Substitutions in a minibinder against PaaJ

The target was the phenylacetate-CoA oxygenase subunit PaaJ from Actinomycetes: MVNALYDVVAAVKDPELPVITIAELGVLRGVSTQDGHVTVTITPTYSGCPAMDAIKSDIERALAKVGHTDVEVVTKLSPAWSTDMISESGRAALAKSGIAPPSAHDPACPQCASSKVMQISRYASTPCQSLWKCHGCAEPFNAVKTI

The starting design was an 88-residue helical minibinder: SLREEAERRFDEMERLTVRMIREERRYGRRTGSEDIVDELEDMHREQVRDMRRAMREFDGEDLLRLARKFVREMRDMLAYFRFILRRR

Structure prediction before any mutation:
Amino acid sequence: MVNALYDVVAAVKDPELPVITIAELGVLRGVSTQDGHVTVTITPTYSGCPAMDAIKSDIERALAKVGHTDVEVVTKLSPAWSTDMISESGRAALAKSGIAPPSAHDPACPQCASSKVMQISRYASTPCQSLWKCHGCAEPFNAVKTI
Amino acid sequence: SLREEAERRFDEMERLTVRMIREERRYGRRTGSEDIVDELEDMHREQVRDMRRAMREFDGEDLLRLARKFVREMRDMLAYFRFILRRR
Repeated sequence: MVNALYDVVAAVKDPELPVITIAELGVLRGVSTQDGHVTVTITPTYSGCPAMDAIKSDIERALAKVGHTDVEVVTKLSPAWSTDMISESGRAALAKSGIAPPSAHDPACPQCASSKVMQISRYASTPCQSLWKCHGCAEPFNAVKTI
Repeated sequence: SLREEAERRFDEMERLTVRMIREERRYGRRTGSEDIVDELEDMHREQVRDMRRAMREFDGEDLLRLARKFVREMRDMLAYFRFILRRR
């Protein structure tokens, strides 16, 4: 029962990085149920983003499709989200899509693995990503910021 | 020329950025989150400055690849953000 509900919620995609699920991203903290009431606990990657509202809505929709409409989605700030919480499968999904996973140092190019990279901007199209240029293969790429 | 095409893409990026800020401001007013939107606007302004610097530092196909990537991602983000706002 709880494992099945967890799997439903765990498959919800991050709206800013739709190649990765909220479970893979480390945003999903837990799913519990008591007397038909479902509580889903999530942790934001940064405060106040519109993406968290979208995640809550997508969780509610996913659970409603499997017959659960008594759902509470709660935000937990502790422990704070960090990029260490991204799962190995999440890192692989990012790399496969051309997004460098977080690294303590400059990222390797996700296309050619070159370390000859240059940061163009601290911000790509989203606050959680930075923009880079690979000098090995000439491709620009996004990298997930370490926090 | 490749520079001229990159410049057109950069101009489009700037227009998309203005539209994105407008949508974020609507969201902030509706939800009382103007402080978060102030931070997002600062992010967008820094992005545009960094892209203007890139216009001076890169040329040719490298510059065009960068401009095309940014425009596509901003279009996707704007479409997504508008979709979220309508779901309320």

Binder helix 2 lay along target residues I120 to P127. Helix 3 ran from target K133 and P140, past P15, to the target helix bearing A54 and S57. All structures and outcomes here were computed, not measured. Each mutant was built from and compared with the reference, the best design up to that point.

1. R87N shortened a helix 3 arginine that hydrogen-bonded to target S57 near the like-charged R61. The predicted consequence was preserved binding. Asparagine made no lasting contact, but binder R88 paired with target D53, perhaps compensating.

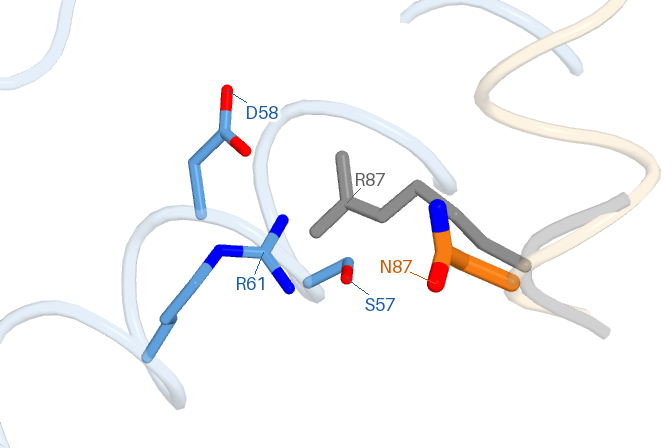
R87N near target S57, D58 and R61, with the old side chain gray, the new one orange and target residues blue. Here and below, any dashes link polar atoms that lie close in one sampled model; the discussion ignores those that don't recur across predictions.

2. R53Y replaced a helix 2 hydrogen bond to the target I120 backbone, and F81I a helix 3 contact with target P50. Together they gave no change in predicted binding. Neither new residue held the target, suggesting that both contacts were dispensable.

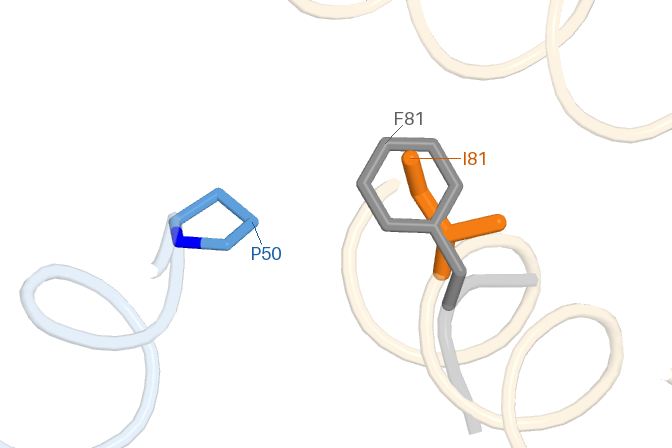
F81I near target P50.

3. F70M replaced a helix 3 ring resting on target A124. Against the reference, predicted binding was stronger. Methionine met target L131 instead, its flexible chain probably fitting this nonpolar patch better. The mutant became the reference.

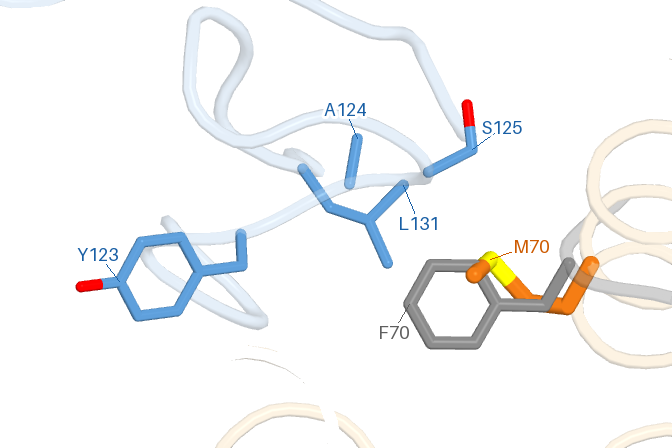
F70M near target Y123, A124, S125 and L131.

4. Q47M removed a helix 2 hydrogen bond to the target A124 backbone. The predicted effect on binding was an improvement. Methionine lay against target Y123 and A124, suggesting that nonpolar contact was worth more here than the hydrogen bond. Q47M was carried forward.

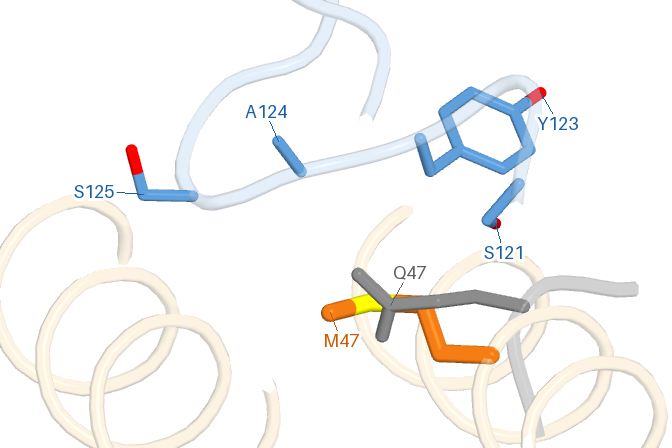
Q47M near target S121, Y123, A124 and S125.

5. M47Q reversed that substitution, while K69A truncated a helix 3 lysine touching target L131, P140 and N142. Modelled association was disfavored relative to the reference. Glutamine returned to backbone hydrogen bonding, and alanine reached only target P140. The reversal alone could explain the loss, leaving the cost of K69A uncertain.

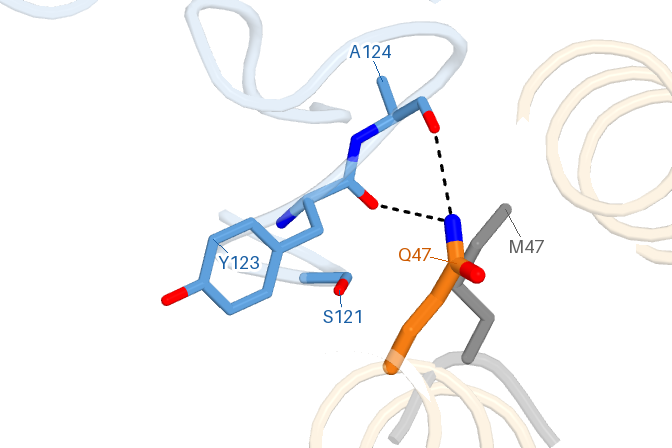
M47Q near target S121, Y123 and A124.

6. E73N and F83Y altered helix 3, where glutamate hydrogen-bonded to target S125 and N142 and phenylalanine touched target P15. Binding was predicted to be preserved. Asparagine bonded to target N142 and the A124 backbone, while tyrosine added a bond to target D58, so new polar contacts may have replaced old ones.

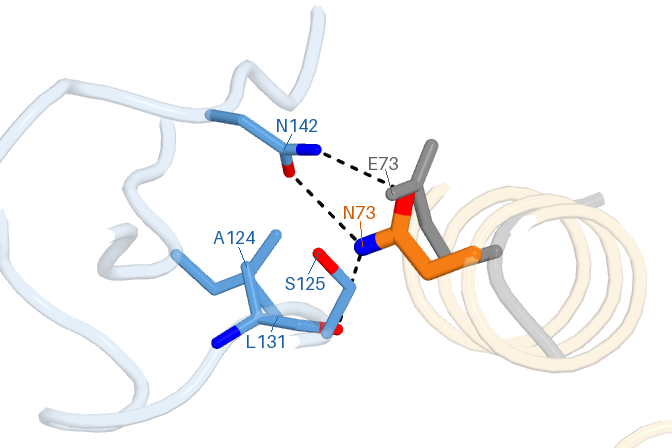
E73N near target A124, S125, L131 and N142.

7. F83Y alone added a hydroxyl to the ring against target P15. Predicted binding did not change. The ring kept its contact and the hydroxyl reached target D58, a bond that perhaps only repaid the cost of displacing water.

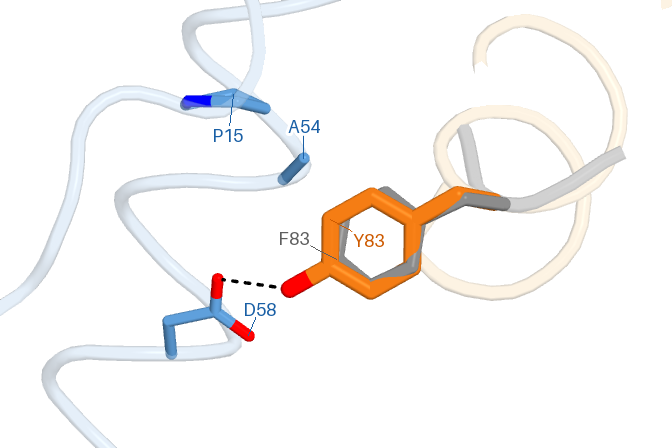
F83Y near target P15, A54 and D58.

8. M47F enlarged the residue against target Y123 and A124, and E73N shortened the partner of target S125 and N142. Predicted binding was weaker than for the reference. Phenylalanine kept both neighbors, while asparagine lost the bonds to target S125. Since E73N had been tolerated in mutant 6, the rigid ring was the likelier cause, though it was not tested alone.

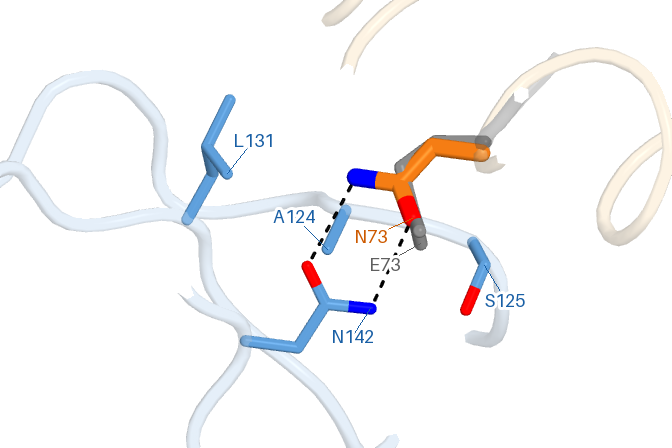
E73N near target A124, S125, L131 and N142.

9. F58H replaced a loop residue touching target M118, I120, K133 and H135, and R88Y removed the C-terminal salt bridge to target D53. The computed effect was a reduction in binding. Histidine retained only target K133, and tyrosine offered D53 an uncharged hydrogen bond. Either loss could have contributed.

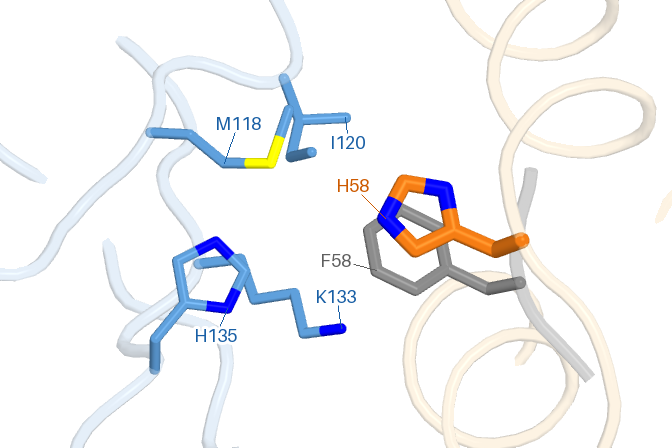
F58H near target M118, I120, K133 and H135.

10. E73H replaced the glutamate bonded to target S125 and N142, and F83M the ring on target P15. Association was predicted to be less favorable. Histidine bonded to target A124 and S125 but not N142, and methionine found no stable partner. Both positions may have lost useful anchors.

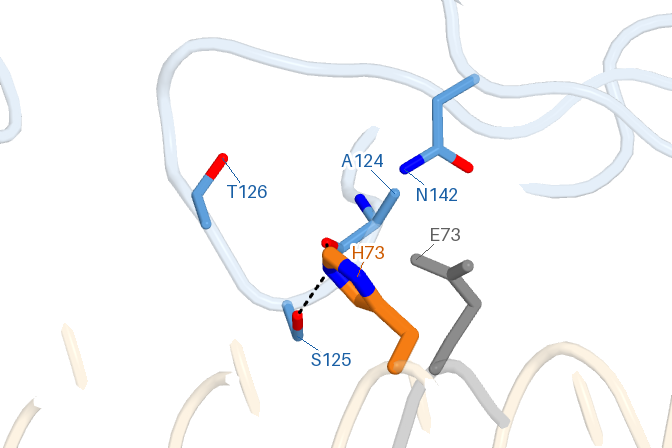
E73H near target A124, S125, T126 and N142.

11. E39L and M43F altered helix 2, where glutamate grazed target P127 and methionine lay across target Y123, T126 and P127. The predicted consequence was weakened binding. Leucine made no lasting contact, phenylalanine reached only target Y123, and binder M47 lost its partners. The ring may have displaced this stretch of helix, although its effect was not isolated.

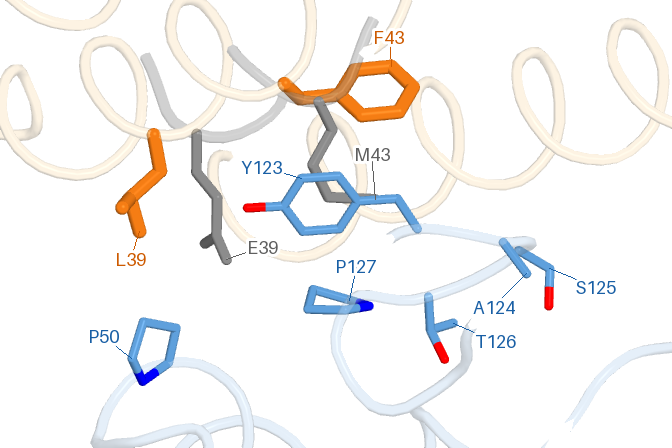
M43F and E39L near target P50 and Y123 to P127.

12. F58E put a charge in place of the loop ring touching target M118, I120, K133 and H135. Predicted binding was unchanged. Glutamate took over the salt bridge to target K133 from binder D62. An aromatic was apparently unnecessary here, which cast more suspicion on R88Y in mutant 9.

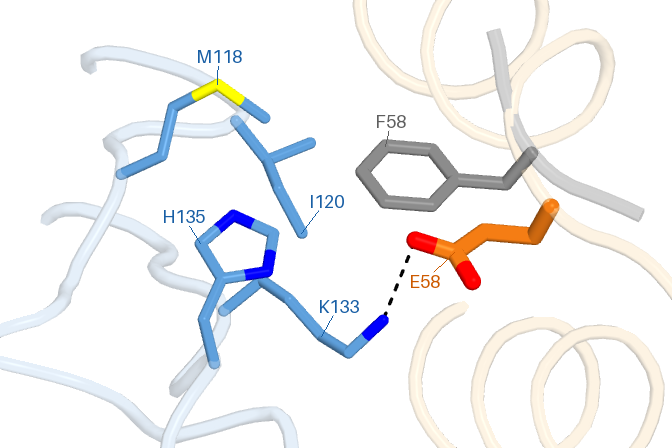
F58E near target M118, I120, K133 and H135.

13. L66W and K69F put aromatics on helix 3, where leucine touched target I120, K133 and P140, and lysine touched target L131, P140 and N142. Modelled binding was weaker than the reference's. Tryptophan lost target K133, phenylalanine exchanged the N142 hydrogen bond for contact with target F141, and binder F58 lost most of its contacts. The added bulk may have crowded the interface.

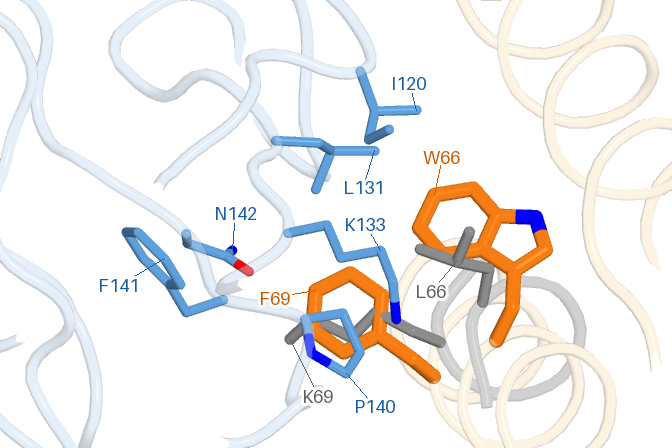
K69F and L66W near target I120, L131, K133, P140, F141 and N142.

14. D62E lengthened the helix 3 acid paired with target K133. The predicted effect was neutral. The salt bridge persisted, presumably because the flexible lysine accommodated either length.

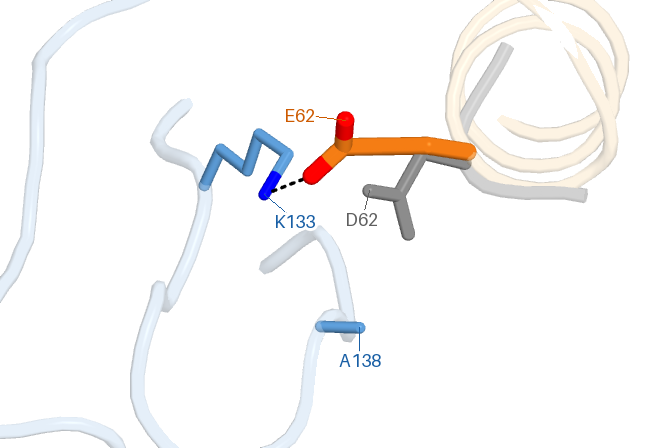
D62E near target K133 and A138.

15. M43A truncated the methionine on target Y123, T126 and P127, and R88F removed the charge facing target D53. Predicted association was disfavored. Alanine lost target T126, and phenylalanine only brushed D53. Reduced packing, the missing salt bridge or both could have been responsible.

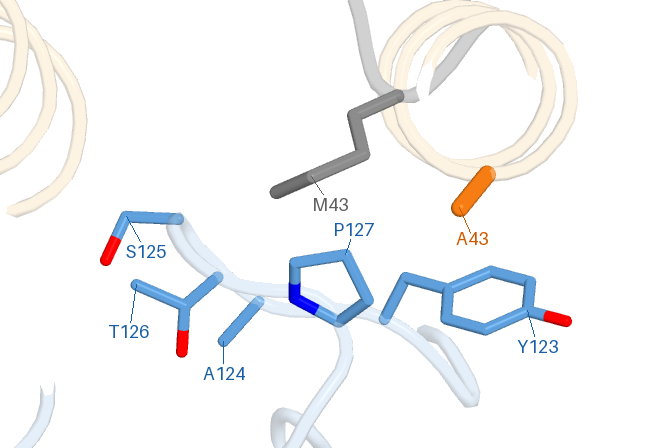
M43A near target Y123 to P127.

16. F83Y and I84V altered helix 3 neighbors touching target P15 and P50, respectively. The pair gave a better predicted binder. Valine stayed on target P50, while tyrosine touched target P15 and A54 and hydrogen-bonded to D58. Because F83Y alone had been neutral, the gain seemed to need I84V, whose smaller side chain perhaps let the helix settle closer. This mutant became the reference.

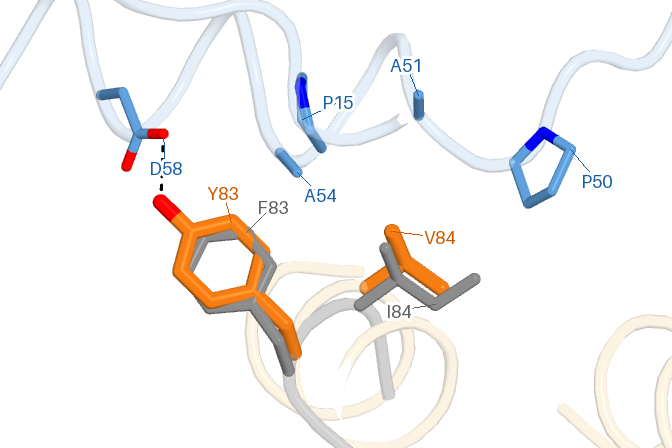
F83Y and I84V near target P15, P50, A51, A54 and D58.

17. Y83N replaced the tyrosine contacting target P15, A54 and D58. The predicted consequence was greatly weakened binding. Asparagine held no target residue, and binder I36, M43 and E73 also lost contacts. The ring probably helped position the whole binder, which a short polar side chain could not do.

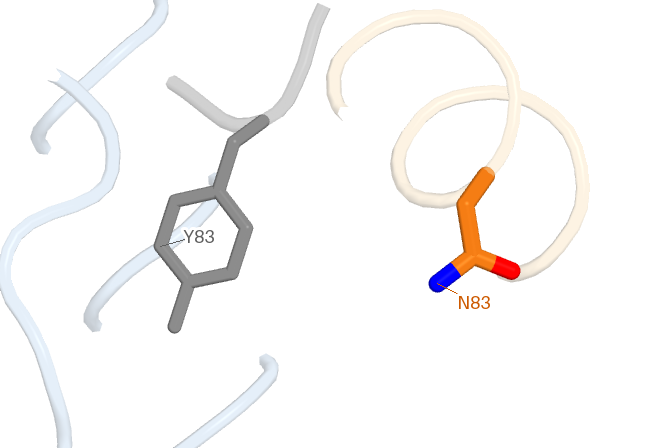
Y83N, with the previous binder superimposed on the new pose and no target residue near enough to draw.

The best design was mutant 16, carrying Q47M, F70M, F83Y and I84V. It had a confidently modelled interface and far better predicted binding than the starting design.

Its sequence was: SLREEAERRFDEMERLTVRMIREERRYGRRTGSEDIVDELEDMHREMVRDMRRAMREFDGEDLLRLARKMVREMRDMLAYFRYVLRRR

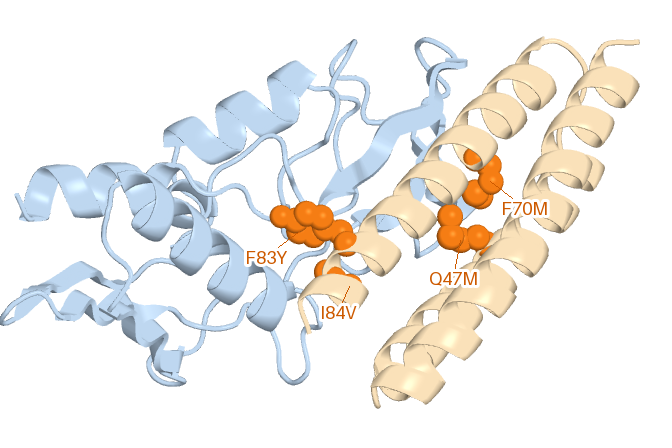
The final complex, with the target pale blue, the binder pale orange and side chains differing from the start as orange spheres.

The predictions favored flexible nonpolar side chains at the center of the interface: methionine at binder position 47 against target Y123 and A124, at 70 against target L131 and, less certainly, at 43 across target Y123, T126 and P127. They also favored an aromatic at 83 on target P15, best as tyrosine reaching target D58 with valine at 84 on target P50.

Around these, the preferred designs kept an acid near target K133, a polar residue at 73 bonded to target N142, and arginine at 88 facing target D53. Positions 53, 58, 81 and 87 tolerated the changes noted above in at least one mutant each. The clearest change to avoid was a small polar residue at 83. New aromatics at 43, 47, 66, 69 and 88 also accompanied weaker predicted binding, although each was tested only alongside another substitution.